# Fitting a helical minibinder to a Pseudomonas BON domain protein

A surface made largely of short hydrocarbon side chains offers a binder few directional bonds to steer by. The chemical problem is to cover it closely without crowding it, while accommodating the polar and aromatic groups at its rim. Here that surface belongs to a BON domain-containing protein from the Pseudomonas syringae group. All structures and outcomes below come from computer prediction, and none has been measured experimentally.

Target sequence: MDLIGWNTISPDQAIQVKVQHGRVTLEGDVQWQYQKEAAQKAINTLAGVAGLDNRLIVRPETACLDIKTLIEQALARSSELDASKIRVTAEGNQVRLEGYVHRWRERQAVEHAAWAVPGVKNVDNHLLIN

Starting binder, 87 residues: DSESEIMAAIAAEVKEQVQEKIEENGYDPATLANPGSPPREDILELGLRIVKKKLKDLGYGDLVLQIKAVLLAVFVVLDYIKDLASQ

Co-folded model of the target and the binder:
Amino acid sequence: MDLIGWNTISPDQAIQVKVQHGRVTLEGDVQWQYQKEAAQKAINTLAGVAGLDNRLIVRPETACLDIKTLIEQALARSSELDASKIRVTAEGNQVRLEGYVHRWRERQAVEHAAWAVPGVKNVDNHLLIN
Amino acid sequence: DSESEIMAAIAAEVKEQVQEKIEENGYDPATLANPGSPPREDILELGLRIVKKKLKDLGYGDLVLQIKAVLLAVFVVLDYIKDLASQ
């Protein structure tokens, strides 16, 4: 008996699932590459999945804003960080962090803010503790 | 409907147990934010274990439902990590 149909996973995620003969097809949009990759890994762990056609499209919510601007805005909202001492450089989906923080926890907080931004695939953290 | 209620219960349990595991092990948000880090993989695996156990206990073997539940767990865990990043 083949299960045929498209199902919505969550109101906030427009993902459609189709299963035929154990072959799974995913269609829809996600905001970040890590969501697409995690979804694929999780489905591949299920017994009964004969194959996966992952057609998810990564569509950042704010496609017209660049990653550098989003990271800088996040840092400016933090009361713990002196954003003026931190330099953010972004090329495509790769981010480089440079400058100074006072504590190791602050260094981690800056990198954390960078990873939270849609579209970030790599963070190269060169922050120094001063 | 009853599927919606089951998914809500799964999401709540996954979030609660992941939160407890992060506290118990002292996982720090920056490490959790790194894709592939051992702590991040640990809480993703926990989320998947919770879903699979819950569906087994309820007697649900439908593959579509299993897929929906594991995707829900993944997004719940990843959203929680993102929320920790914004604190």

The binder's helix 3 lies across the target's strand residues Val17, Val19 and Val24 and along a target helix containing Tyr34, Ala38, Ala42 and Ile43. Binder helix 2 adds contacts alongside. A script chooses the edits, always in the binder, and each design is compared with the current lead, initially the starting sequence.

## Helix 3 and the binder loop

The first design has aspartate in place of Asn34 and glutamate in place of Lys82, and it scores far below the current lead. Loop residue Asn34 has no steady target contact, while Lys82 on helix 3 rests against the target's Trp32. The variant yields no reliable pose, so the two added negative charges cannot be judged separately.

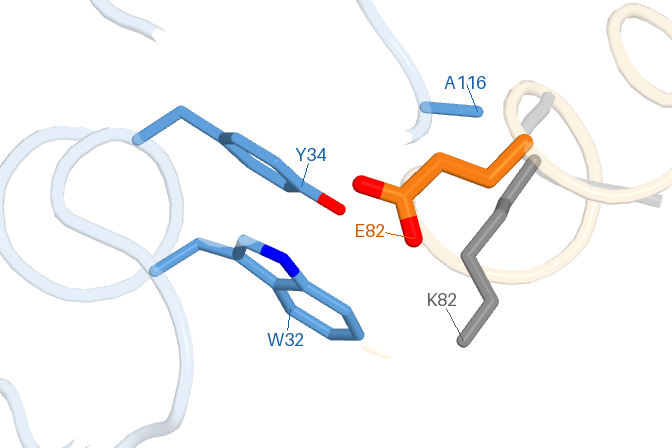
Glutamate in place of Lys82 near target Trp32 and Tyr34, with the old side chain gray, the new one orange and target residues blue. Only one of the repeated predictions is pictured each time, with dashes for its possible hydrogen bonds; the text follows the consensus of the predictions, so the two can differ.

With lysine in place of Asp28, leucine in place of Ala30, phenylalanine in place of Lys52 and valine in place of Ile67, the modelled interaction gets weaker. Both loop positions stay clear of the target. On helix 2, Phe52 trades a hydrogen bond to target Thr45 for packing against Thr45 and Leu46. Val67 keeps isoleucine's nonpolar partners as the pose shifts, and no single cause stands out.

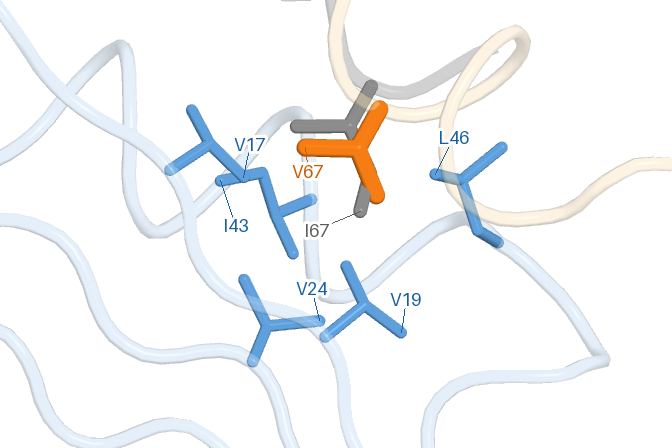
Valine in place of Ile67 among target Val17, Val24, Ile43 and Leu46.

Threonine in place of Ala30 and asparagine in place of Lys68 give a design that is far inferior by the score. Ala30 has no regular partner, but Lys68 on helix 3 lies against target Asn7 and Ile9. Asparagine's shorter chain may supply less packing, though the model cannot place this binder with confidence.

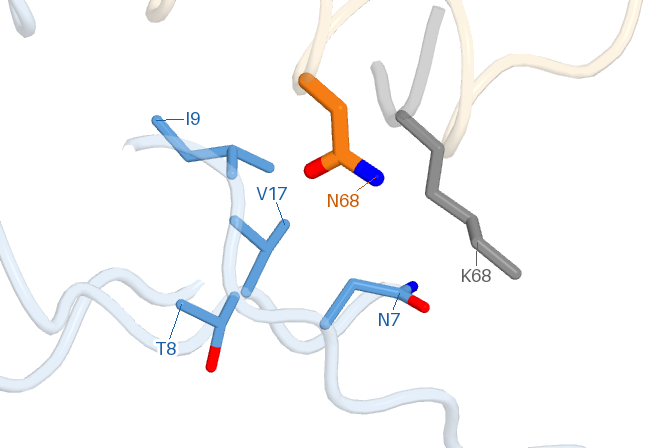
Asparagine in place of Lys68 beside target Asn7 and Ile9.

The next design carries threonine in place of Asp28, glycine in place of Pro29, asparagine in place of Ala33 and methionine in place of Ala85. It scores about level with the current lead. None of these loop and helix 3 positions holds a contact before or after, which may explain the tolerance. The pose shifts, bringing binder Leu72 to target Ile9 and binder Phe75 to target Val30.

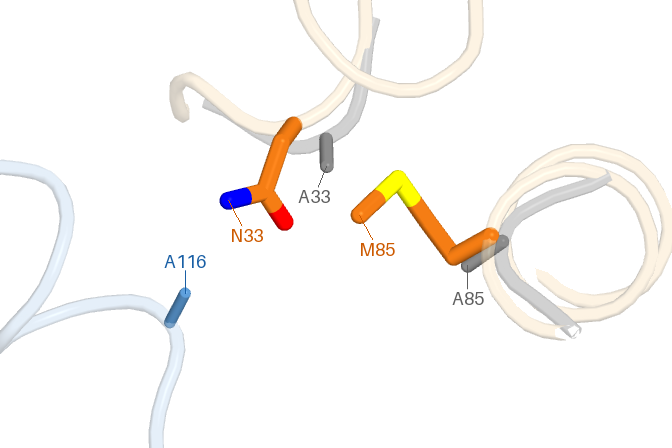
Asparagine in place of Ala33 and methionine in place of Ala85, shown with target Ala116.

Aspartate in place of Asn34, isoleucine in place of Leu48, leucine in place of Lys52 and leucine in place of Ala85 make the modelled interaction much weaker. In the current lead, Leu48 on helix 2 covers target Ala42 and Lys52 bonds to target Thr45. Leucine cannot make that side-chain bond, but no dependable pose emerges to show which edit matters.

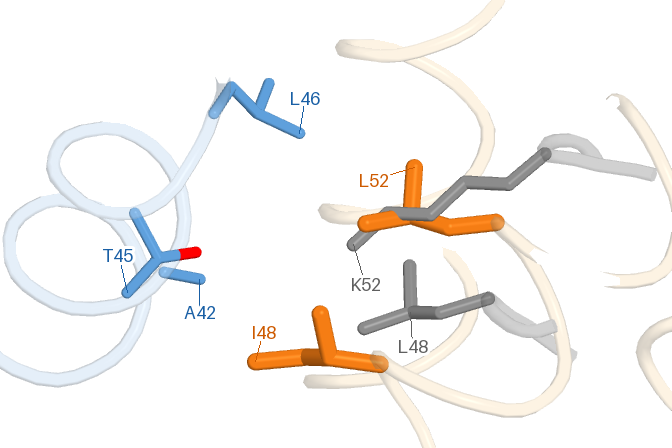
Isoleucine in place of Leu48 and leucine in place of Lys52 near target Ala42, Thr45 and Leu46.

A design with lysine in place of Asn34, alanine in place of Lys52, threonine in place of Ile67 and valine in place of Ile81 scores far below the current lead. Its placement is uncertain. Threonine would bring a hydroxyl among target Val17, Val24, Ile43 and Leu46, a plausible penalty in so nonpolar a spot. The bonding group at 52 also goes, and Asn34, despite lacking contacts, is again changed in a design that falls sharply.

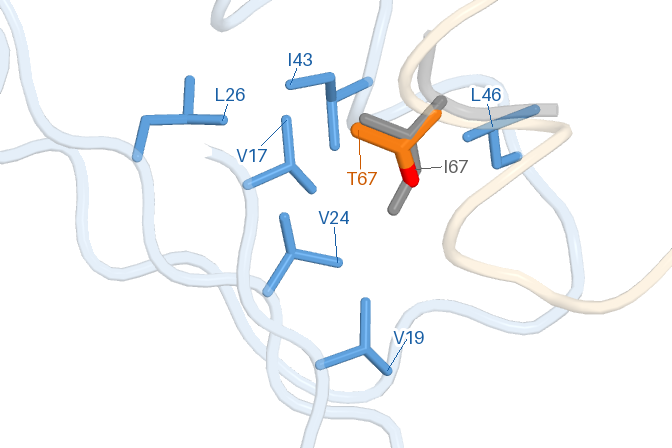
Threonine in place of Ile67 among target Val17, Val24, Ile43 and Leu46.

## Helix 2 and its neighbors

Tyrosine in place of Arg40, together with valine in place of Ile67, is superior by the score and becomes the current lead. On helix 2, Arg40 only grazes target Tyr34, and tyrosine lightly touches Ala38 as well. Val67 keeps target Val17, Val24 and Ile43 but leaves Leu46, while binder Phe75 reaches target Val30. The smaller residue may let the helix settle differently, although valine also appeared in an inferior design and neither edit is isolated.

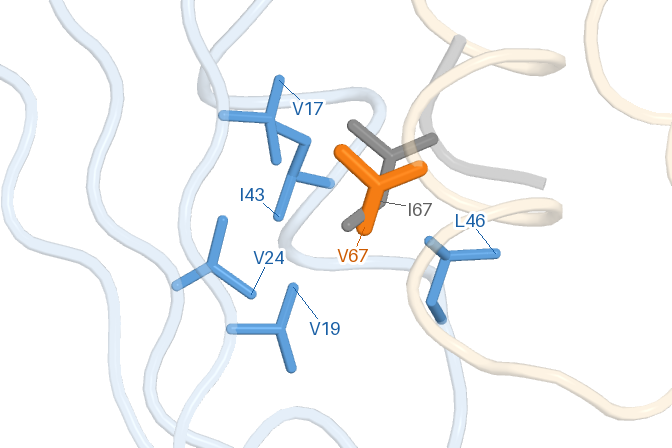
Valine in place of Ile67 beside target Val17, Val24, Ile43 and Leu46.

Aspartate in place of Leu48 and isoleucine in place of Val64 leave the score essentially unchanged, so the current lead stays. Asp48 merely brushes target Ala42 and Thr45, where leucine packs against Ala42. Ile64 on helix 3 retains target Val19 and adds Asp2. Either these positions are forgiving or the effects cancel.

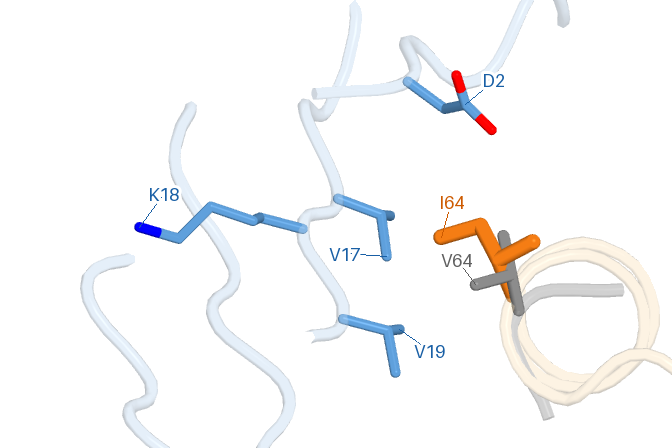
Isoleucine in place of Val64 near target Asp2 and Val19.

The modelled interaction weakens with glutamate in place of Lys52 and isoleucine in place of Lys68. Position 68 touches target Ile4 with either side chain. Glu52, however, loses lysine's hydrogen bonds to the backbone and side chain of target Thr45. A carboxylate cannot donate to a backbone carbonyl and may be repelled by it, though both edits could contribute.

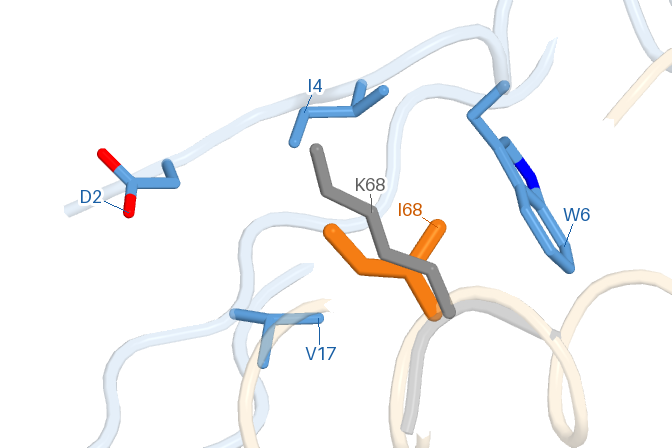
Isoleucine in place of Lys68 near target Ile4 and Trp6.

Leucine in place of Ile43, aspartate in place of Leu44, alanine in place of Leu58 and isoleucine in place of Lys68 prove inferior by the score. Positions 43 and 58 make no lasting target contact. Asp44 swaps a faint touch on target Ala38 for a hydrogen bond to Tyr34, and position 68 moves from target Ile4 to Trp6. The shifted pose breaks binder Glu41's salt bridge with target Lys41 and pulls binder Val74 and Leu78 off target Ala38 and Tyr34, losses that probably outweigh the gains.

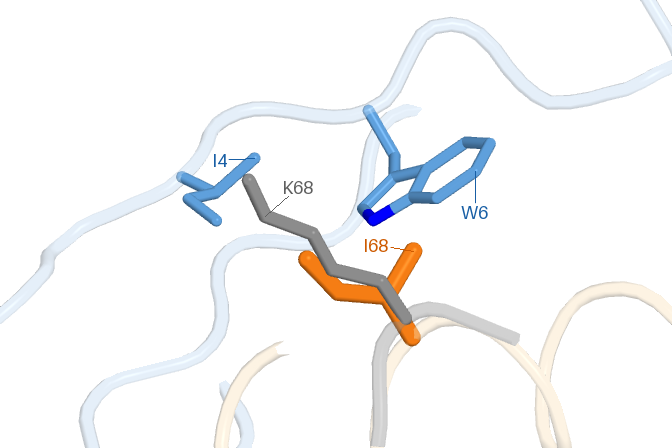
Isoleucine in place of Lys68, with target Ile4 and Trp6.

With tryptophan in place of Tyr40 and methionine in place of each of Leu48, Val67 and Phe75, the design scores far below the current lead. No trustworthy pose results. Val67 and Phe75 normally sit in nonpolar patches, the latter by target Ile15 and Val30. Flexible methionines may fit these less well, suggesting that shape matters as well as hydrophobicity.

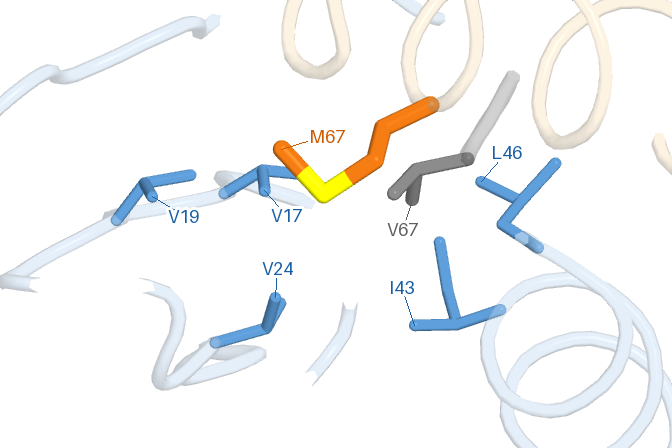
Methionine in place of Val67 among target Val17, Val24 and Ile43.

Alanine in place of Pro35 and arginine in place of Leu78 produce a much weaker modelled interaction. Both original residues, one in the loop and one on helix 3, lean on target Tyr34, and Leu78 also meets Gln35. Loosening the loop while putting a charge against the ring could undo this packing, but the variant's pose is too uncertain to tell.

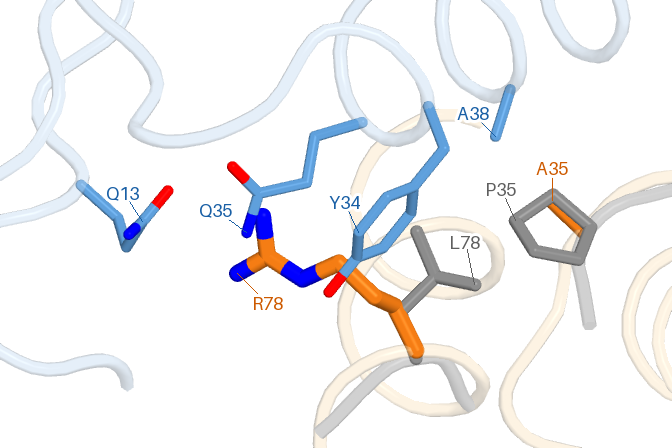
Arginine in place of Leu78 and alanine in place of Pro35 around target Tyr34 and Gln35.

## Helix 1 and the interface rim

This design has asparagine in place of Ser4, leucine in place of Ala33, glutamate in place of Val64 and glutamate in place of Lys82. It scores above the current lead and replaces it. Asn4 on helix 1 gains target Leu3, Leu33 gains target Tyr34, and Glu64 keeps target Val19. Where Lys82 only skims the rim, Glu82 packs against target Tyr34 and hydrogen bonds to it and Gln35. Pairing nonpolar cover with an acceptor plausibly suits tyrosine, but credit is shared, and Glu82 fared badly alongside Asp34.

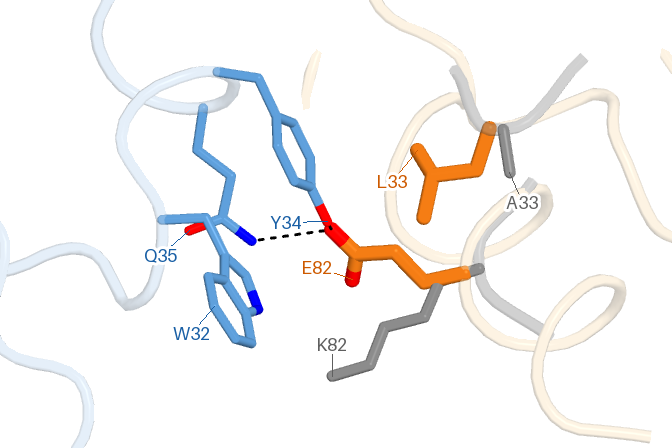
Glutamate in place of Lys82 and leucine in place of Ala33 near target Trp32, Tyr34 and Gln35.

Aspartate in place of Asn4, phenylalanine in place of Glu5, valine in place of Ala8 and lysine in place of Val76 bring no real change in score. The pose does move. Asp4 leaves target Leu3 and bonds to His112, while the other edited positions find new partners: Phe5 brushes target Gln108, Val8 meets Trp115, and Lys76 bonds to the backbone around Trp115. These contacts with another part of the target offer no predicted advantage, and the edits are dropped.

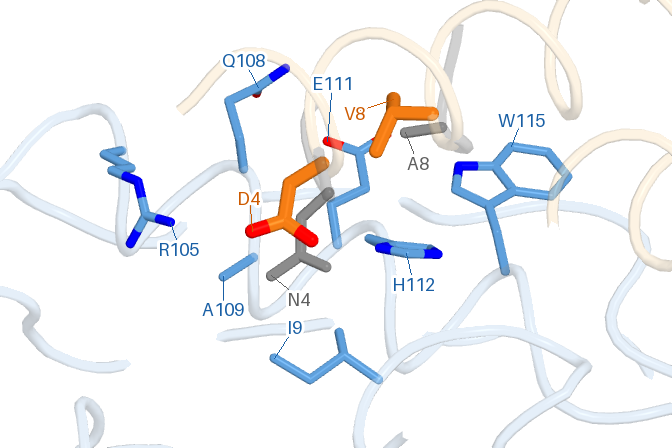
Aspartate in place of Asn4 and valine in place of Ala8 near target Gln108, His112 and Trp115.

Aspartate in place of Glu41, glutamate in place of Lys52, asparagine in place of Glu64 and leucine in place of Phe75 weaken the modelled interaction. Asp41 preserves the salt bridge to target Lys41, but Glu52 again loses target Thr45 and Asn64 only just reaches target Val19. As the pose shifts, Leu75 abandons target Ile15, Val30 and Gln35 for Gly5 and Trp6, suggesting that the ring suits its original patch better.

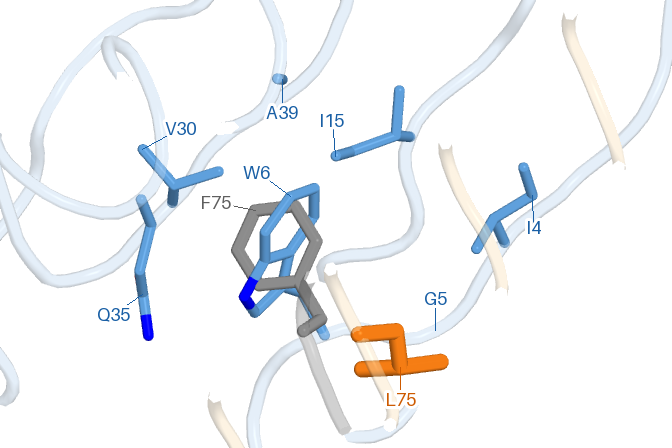
Leucine in place of Phe75, with target Gly5, Trp6, Ile15, Val30 and Gln35.

A design with glutamate in place of both Ala11 and Asp79 roughly ties with the current lead, which is retained. Position 11 on helix 1 stays off the target. Glu79 on helix 3 gives up aspartate's contact with target Pro11, which therefore seems dispensable.

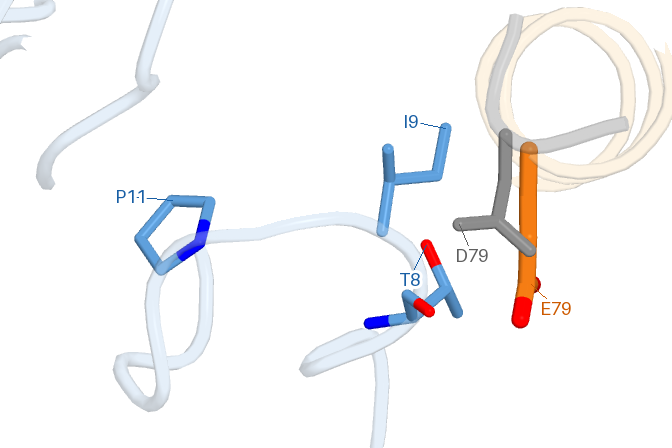
Glutamate in place of Asp79 near target Ile9 and Pro11.

## The middle of helix 3

Alanine in place of Val70 with glutamate in place of Asp79 is neither superior nor inferior by the score. Ala70 keeps target Leu46 but loses Ala42, Glu79 again misses target Pro11, and binder Gln66 slips off Leu46 as the pose shifts. A small side chain apparently suffices at 70, but the current lead stands.

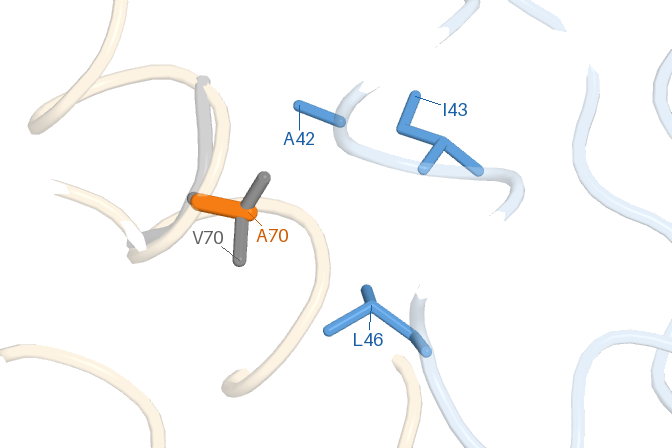
Alanine in place of Val70 beside target Ala42 and Leu46.

With glutamate in place of Asn4 and tryptophan in place of Leu71, the design scores below the current lead. Glu4 loses target Leu3. Trp71 keeps target Ala39 and reaches Pro11, Ile15, Val30 and Leu56, but leaves Ile43, while binder Phe75 loses Ile15 in the shifted pose. The bulky ring seems to compete with its neighbor for space.

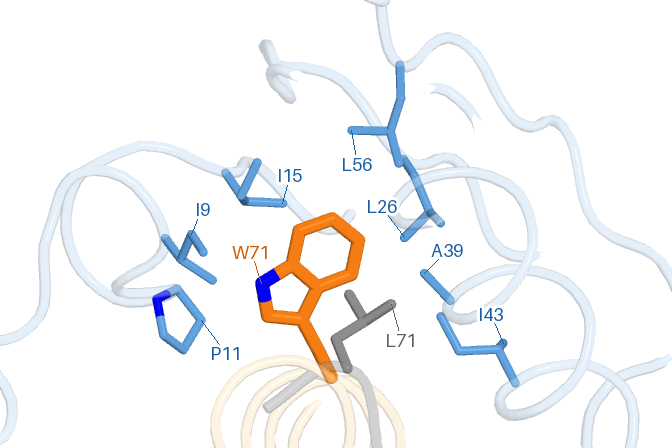
Tryptophan in place of Leu71 among target Pro11, Ile15, Ala39, Ile43 and Leu56.

Asparagine in place of Lys52 and phenylalanine in place of Val70 leave the modelled interaction about as strong as before. Asn52 loses the bonds to target Thr45, while Phe70 keeps target Ala42 and Leu46, and binder Leu63 and Leu71 gain target Leu46 and Leu26. Extra packing may compensate, or those bonds may be less important than avoiding a negative charge at 52.

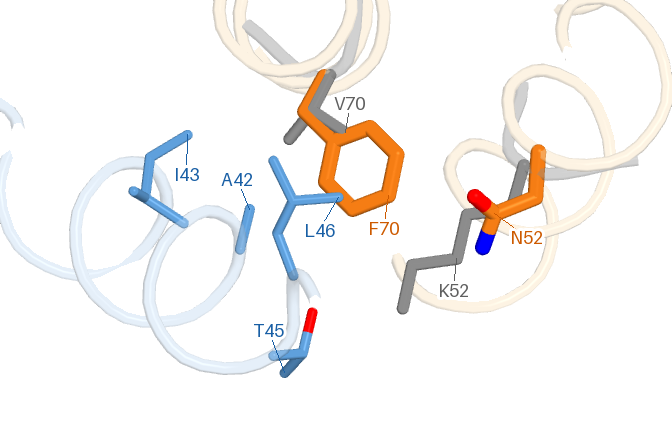
Phenylalanine in place of Val70 and asparagine in place of Lys52 near target Ala42, Thr45 and Leu46.

## The whole interface

The best design overall carries Asn4, Leu33, Tyr40, Glu64, Val67 and Glu82. It scores far above the start, and its interface is predicted with confidence.

Final binder: DSENEIMAAIAAEVKEQVQEKIEENGYDPATLLNPGSPPYEDILELGLRIVKKKLKDLGYGDLELQVKAVLLAVFVVLDYIEDLASQ

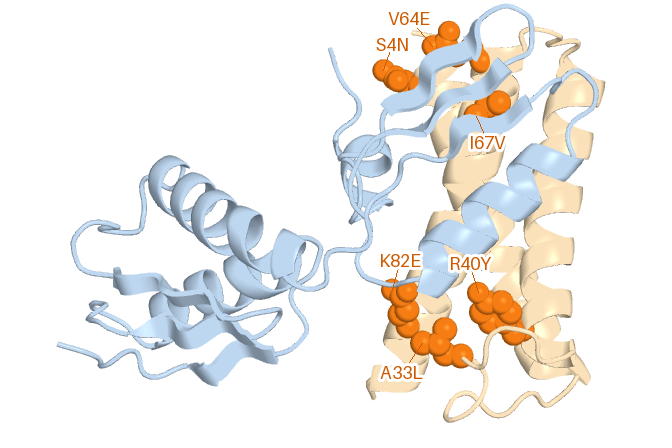
The final complex, target pale blue and binder pale orange, with side chains that differ from the start as orange spheres.

The predictions favor a nonpolar stripe along binder helix 3: Leu63 by target Val19 and Val49, compact Val67 against Val17, Val24 and Ile43, Leu71 over Ala39 and Ile43, Val74 on Ala38, and aromatic Phe75 by Ile15 and Val30. Around target Tyr34, they favor nonpolar cover from binder Leu33, Pro35 and Leu78, with Glu82 accepting hydrogen bonds. On helix 2, an acid at 41 pairs with target Lys41, and Lys52 bonds to target Thr45. Binder positions 48, 64, 70 and 79 appear more permissive.

Most lessons rest on combined edits. With that caveat, the predictions discourage threonine or methionine at binder position 67, tryptophan at 71, loss of the ring at 75, arginine at 78, glutamate at 52, and replacement of Asn34, Pro35 or Lys68.